Q: What chemical problem does this site on a bacterial MaoC-like domain-containing protein pose for a nanobody?

Target: MAKYYEDFQVGQEWTSPGRTITEADVTAFAMLSGDWDEIHTNEEFSKQESAYKTRIAHGMLGLSLVEGLKKRIPAFADARYIASLEWNWKFTGPILIGDTVHVKFSITKMRESKSRSDRGIIWEGGHMINQRGEVVQEGEHSLMIWRRPK

Starting nanobody: QVQLQESGGGLVQPGGSLRLSCAASGFTFSQFTMGWVRQAPGEGREWVSAIFSNGDIAYYADSVKGRFTIARDNVKNTLYLLMDSLKSDDTAVYYCARLRFFSLKSLEYVDYWGQGTQVTVSS

Predicted complex (target, then binder):
Amino acid sequence: MAKYYEDFQVGQEWTSPGRTITEADVTAFAMLSGDWDEIHTNEEFSKQESAYKTRIAHGMLGLSLVEGLKKRIPAFADARYIASLEWNWKFTGPILIGDTVHVKFSITKMRESKSRSDRGIIWEGGHMINQRGEVVQEGEHSLMIWRRPK
Amino acid sequence: QVQLQESGGGLVQPGGSLRLSCAASGFTFSQFTMGWVRQAPGEGREWVSAIFSNGDIAYYADSVKGRFTIARDNVKNTLYLLMDSLKSDDTAVYYCARLRFFSLKSLEYVDYWGQGTQVTVSS
């Protein structure tokens, strides 16, 4: 069922499904993005030269999975978004190969468009949390969304 | 109307225990992150603990970690703070808070506050 601006409320919260990050995911993201930095791709280098002492996933892979996990929540999958506007996002800890992550989403702010009566802006907060209960990424995503048609 | 009513404060000896409760009404309690914030005499408000809407993950200030436990009962619409091994530094007014979003660095996302309950740790 389609979801519009009026179907969301500030403070409302959802939890996504979990997703395990694999070596294949990291390799595929390196192939797609062109980011072959050794900290992501070379375990022996990472053991010796990295603060994390093992390979870590790209921060941007984590952020891309935030959007993917959001779409597995019906309220967001059915939302009639117009456009993504801004991410304000922090990478607060590493994602290791084999970690399972999920995301807590909330609505942090909403406002109606001042110039267009058929839409509004929502801010969606997120915390990406690993299987140890640690927040590894967090921030807000603002989006334009249709209001309910007459 | 959103209402948050704290109880369970009082005077306790160092090393003692208290359980704070916060009865919530006027909103769907099970859909919101909730937290405890305290204010010591002459100080600003500071986070004590927060717990996500389904109770799966909780956060604690370093000063209370291992001594305090936050819990929620989404059937009774009640938030709890179990305080063990109390110290004089824990003396403060404790507030129940409903959050739009939890941030360790800011209280700006608190949208409703309770009236507070006094905890005094003194011999």

A: The site is mostly beta strands, with charged, polar and hydrophobic side chains close together. A binder has to cover the nonpolar surface while supplying hydrogen bonds to the polar groups it takes out of water. All structures and binding effects here come from computation, not measurement. Numbering is sequential along each chain and follows no antibody scheme.

Q: What does the replacement S53->N do in the nanobody's CDR2?

A: S53 hydrogen-bonds to target E13 through both backbone and side chain. The replacement is predicted to diminish binding, so the starting design remains the current lead. The variant cannot be placed reliably on the target, perhaps because asparagine needs more room than serine.

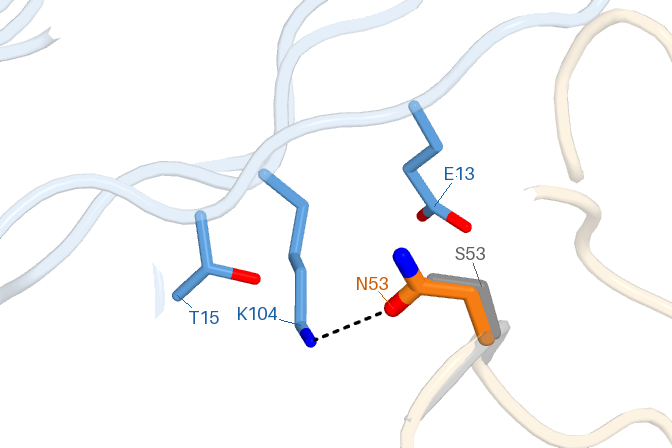
S53->N near target E13, T15 and K104, with the old side chain gray, the new one orange and target residues blue. In every panel, a dashed line is a polar contact in that particular model; only those that persist from model to model count as bonds in the text.

Q: What about N54->Q + F102->L?

A: In CDR2, N54 hydrogen-bonds to target K104, while in CDR3 the backbone of F102 bonds to target H127. The pair is predicted to boost binding greatly, and this variant becomes the current lead. Q54 hydrogen-bonds to target T15 as well as K104, and L102 keeps the backbone bond. Binder F52 and S53 now rest against target E13, and binder Y59 bonds to the backbone of target G133. Glutamine's longer reach may help, but this trial cannot separate the two replacements.

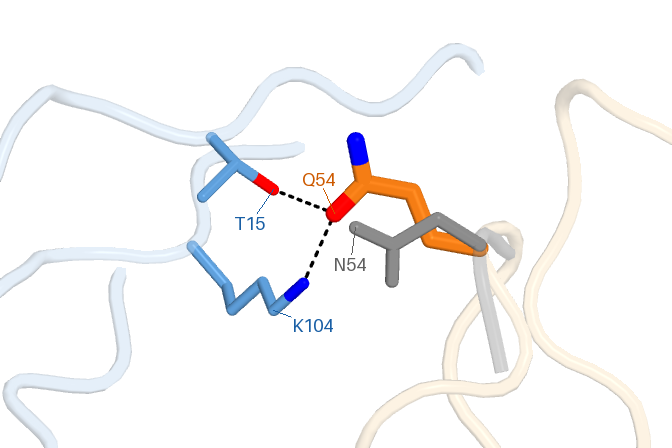
N54->Q beside target T15 and K104.

Q: How does R100->A fare in CDR3?

A: R100 lies against target V10 and T108, hydrogen-bonds to the T108 backbone, and uses its own backbone to bond to target S106. The alanine variant is a better predicted binder and is carried forward. A100 retains the S106 bond and still touches T108. Possibly arginine's extra contacts do not repay the cost of confining a long, charged side chain.

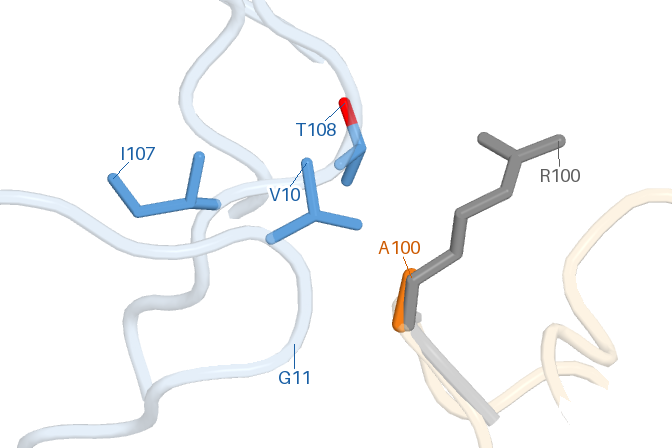
R100->A among target V10, G11, I107 and T108.

Q: From there, what happens with A100->F + L102->I?

A: A100 touches target T108, and the backbones of A100 and L102 bond to target S106 and H127, respectively. This variant scores far below the current lead and yields no dependable complex. A bulky ring or a beta-branched side chain could disturb those bonds, and either replacement might be responsible.

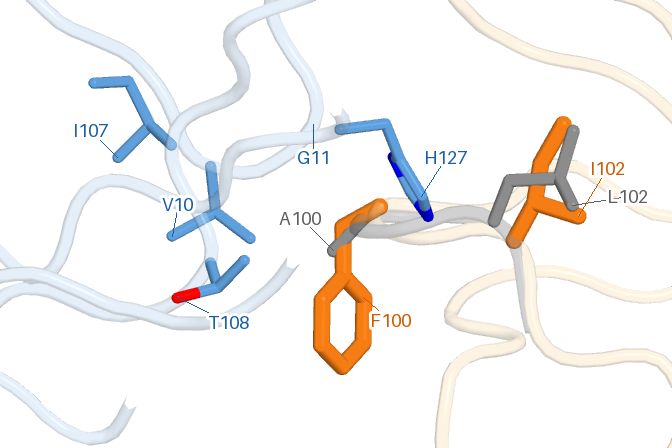
A100->F + L102->I with target V10, G11, I107, T108 and H127.

Q: And L102->F on its own?

A: L102 meets target H127 through a backbone hydrogen bond. Restoring phenylalanine gives a poorer predicted binder, which suggests that leucine contributes to the earlier paired gain. The bond persists, so the contacts do not explain the preference.

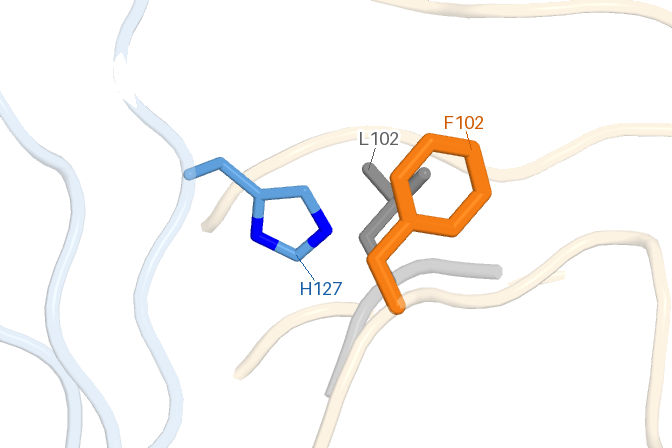
L102->F next to target H127.

Q: What does S53->P do?

A: S53 sits against target E13, bonding to it through backbone and hydroxyl. Proline is predicted to diminish binding sharply, and the binding mode becomes uncertain. A likely reason is that proline has neither a backbone NH nor a hydroxyl to offer the carboxylate.

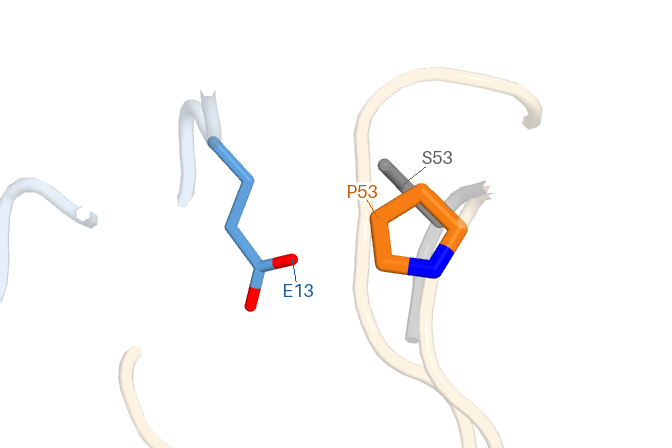
S53->P beside target E13.

Q: And S53->I?

A: The same serine, with its bonds to target E13, gives way here. The result scores far below the current lead, with no trustworthy placement. A branched hydrocarbon probably crowds the glutamate and shields it from water.

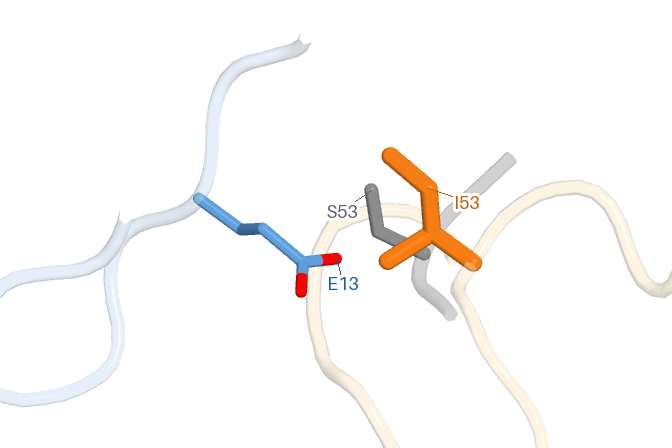
S53->I beside target E13.

Q: What comes of R98->Y in CDR3?

A: R98 only grazes target V10. The tyrosine variant is a far poorer predicted binder, and its position on the target is unresolved. So light a contact does not explain the loss, though arginine may help shape the loop.

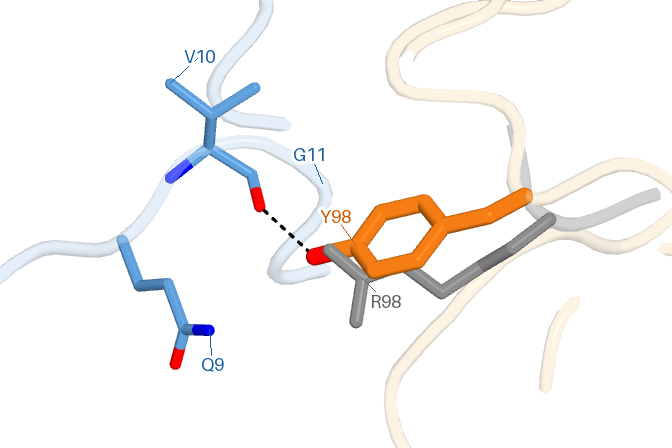
R98->Y near target Q9, V10 and G11.

Q: How does L102->Y compare?

A: L102 supplies the backbone bond to target H127. Tyrosine is predicted to diminish binding greatly. That bond survives, and binder Y109 gains one to target E140, but binder Y59 loses its bond to target G133. Since phenylalanine also trails leucine, an aromatic ring here may shift how the nanobody sits.

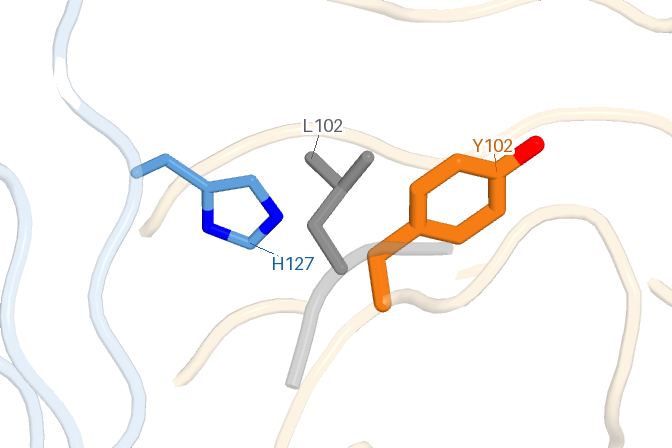
L102->Y next to target H127.

Q: What about F52->R in CDR2?

A: F52 nestles against target E13, K104, H127 and I129. With arginine, the design scores far below the current lead, and no reliable complex emerges. Although arginine could pair with E13, it would probably sacrifice the ring's broad packing and bring positive charge close to K104.

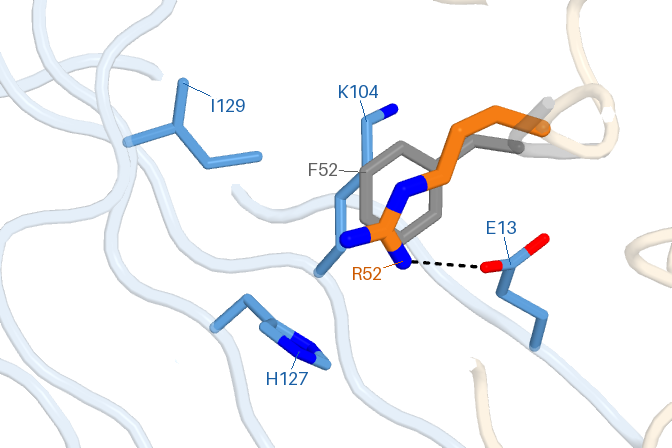
F52->R among target E13, K104, H127 and I129.

Q: What is the effect of L99->N in CDR3?

A: L99 makes only glancing contact with target G11. The variant is a much poorer predicted binder and has no well-defined placement. The interface contacts offer little explanation, but leucine may provide hydrophobic support for the loop.

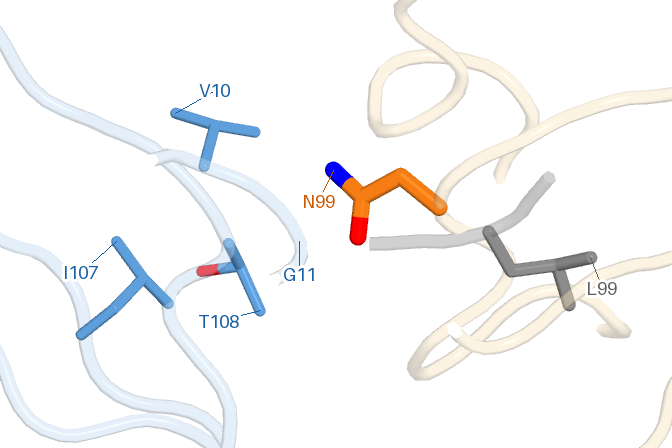
L99->N near target V10, G11, I107 and T108.

Q: And F101->Q, in the same loop?

A: F101 lies across target T108, G125, G126 and H127. This replacement is predicted to diminish binding steeply, leaving the bound arrangement in doubt. Glycines leave the strand's backbone accessible, and a flat ring probably covers it better than a flexible polar side chain.

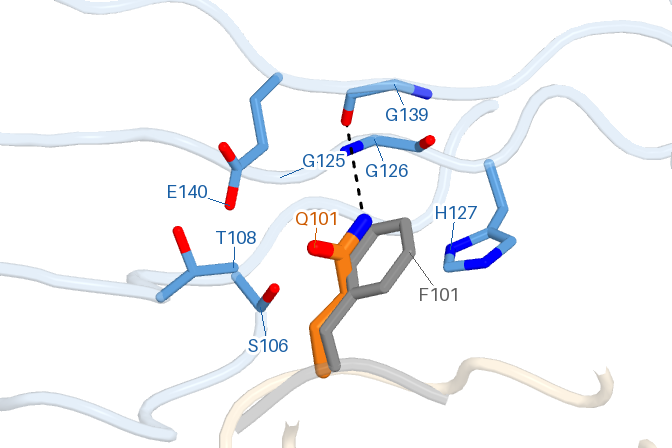
F101->Q with target residues including T108, G125, G126 and H127.

Q: In CDR1, what does Q31->R do?

A: Q31 forms a backbone-to-backbone hydrogen bond with target E13. The variant scores about level with the current lead, which stays in place. R31 makes the same bond, as might be expected of a contact that uses no side chain.

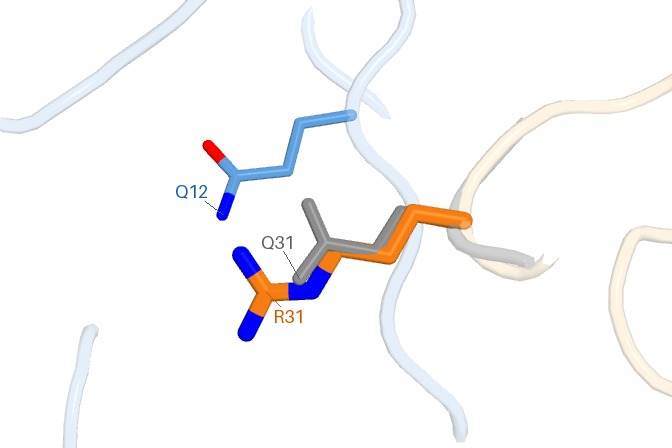
Q31->R beside target Q12.

Q: How does F101->S turn out?

A: The ring being replaced covers target T108 and the stretch from G125 to H127. Serine makes a far poorer predicted binder, with no credible fit to the site. As with glutamine, the loss of a broad nonpolar face is the likely cause.

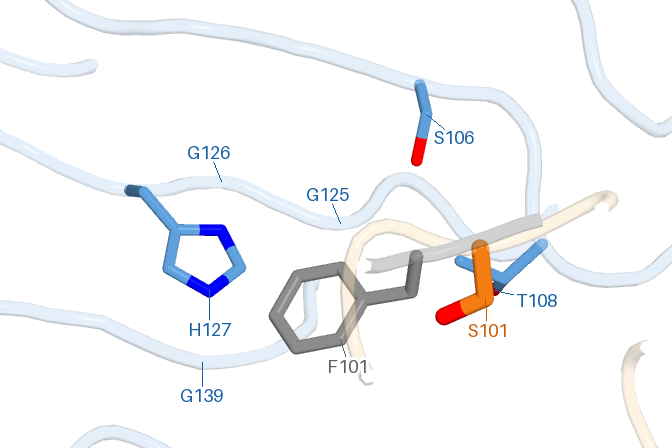
F101->S with target residues including S106, T108, G125, G126 and H127.

Q: What about T33->S in CDR1?

A: T33 hydrogen-bonds to target E13. Serine is predicted to boost binding, and this design becomes the current lead. S33 keeps the bond, so the contacts alone do not explain the gain. Dropping the methyl group may let the hydroxyl approach more comfortably.

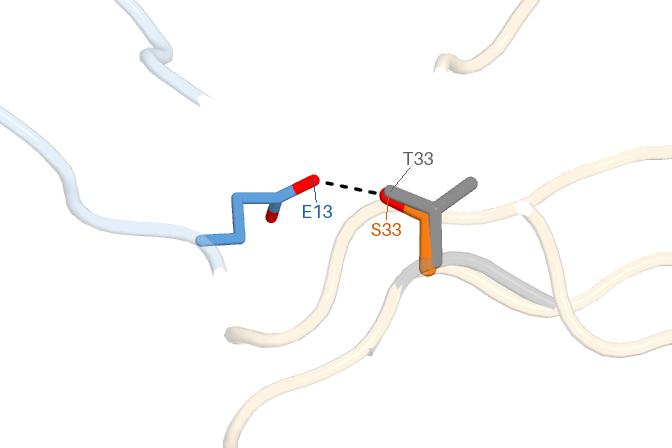
T33->S beside target E13.

Q: On that design, what does Q31->D do?

A: Q31 still pairs its backbone with that of target E13. Predicted binding is essentially unchanged, so glutamine stays. D31 preserves the bond, suggesting that negative charge is tolerated here much as positive charge is.

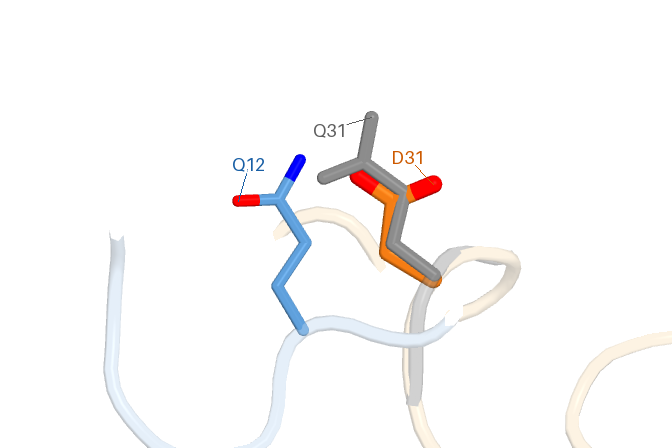
Q31->D beside target Q12.

Q: And Q31->E?

A: Glutamine's contact is again the backbone bond to target E13. The variant scores about the same as the current lead and is not adopted. E31 holds that bond too, consistent with a side chain that contributes little.

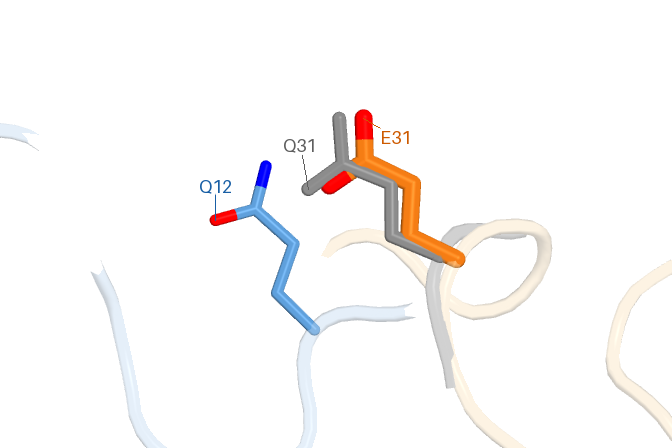
Q31->E beside target Q12.

Q: What happens with S53->A?

A: S53 touches target E13 and bonds to it through backbone and hydroxyl. Alanine leaves predicted binding about where it is, and serine is retained. A53 keeps the packing and backbone bond without the hydroxyl's bond. Taken with asparagine, proline and isoleucine, this suggests that small size and a free backbone NH matter most.

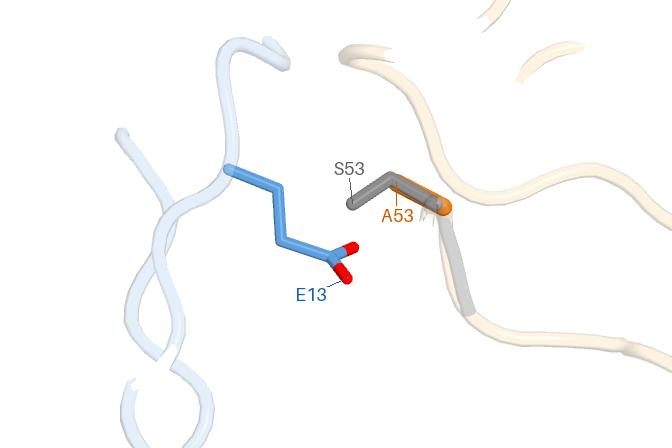
S53->A beside target E13.

Q: Which design comes out best overall?

A: The one carrying T33->S + N54->Q + R100->A + F102->L. It is a far better predicted binder than the start, and its interface is modelled with confidence.

Final nanobody: QVQLQESGGGLVQPGGSLRLSCAASGFTFSQFSMGWVRQAPGEGREWVSAIFSQGDIAYYADSVKGRFTIARDNVKNTLYLLMDSLKSDDTAVYYCARLAFLSLKSLEYVDYWGQGTQVTVSS

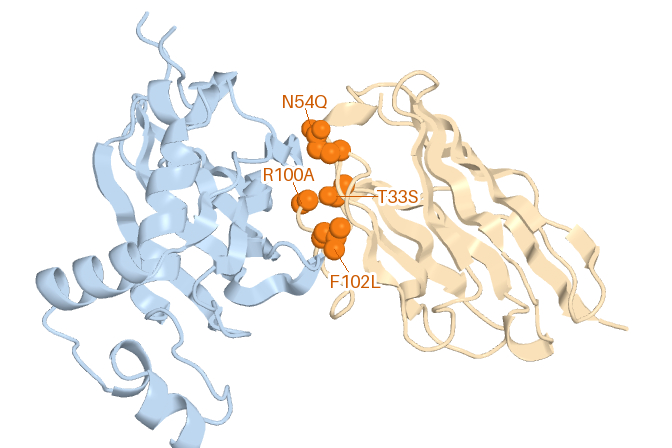
The whole final complex, with the target pale blue, the binder pale orange and side chains that differ from the start as orange spheres.

Q: What does this target want from a binder?

A: The predictions favor backbone hydrogen bonds supported by well-placed rings. The backbones of binder positions 31 and 53 engage target E13, while those of 100 and 102 engage target S106 and H127. Phenylalanine is favored at binder position 52, against target E13, K104, H127 and I129, and at 101, over target G125 and G126.

Around these anchors, the predictions prefer compact binder side chains: serine at 33, serine or alanine at 53, alanine at 100, and leucine over a ring at 102. Binder Q54 rests against target T15 in the final model, though its own contribution is never isolated. That model also has a salt bridge from binder D56 to target K104, which no trial tests.

Binder position 31 tolerates either charge, whereas R98 and L99 seem worth keeping despite their faint contacts. The predictions argue against proline or larger side chains at 53, aromatics at 102, and trading the rings at 52 and 101 for charged or polar groups.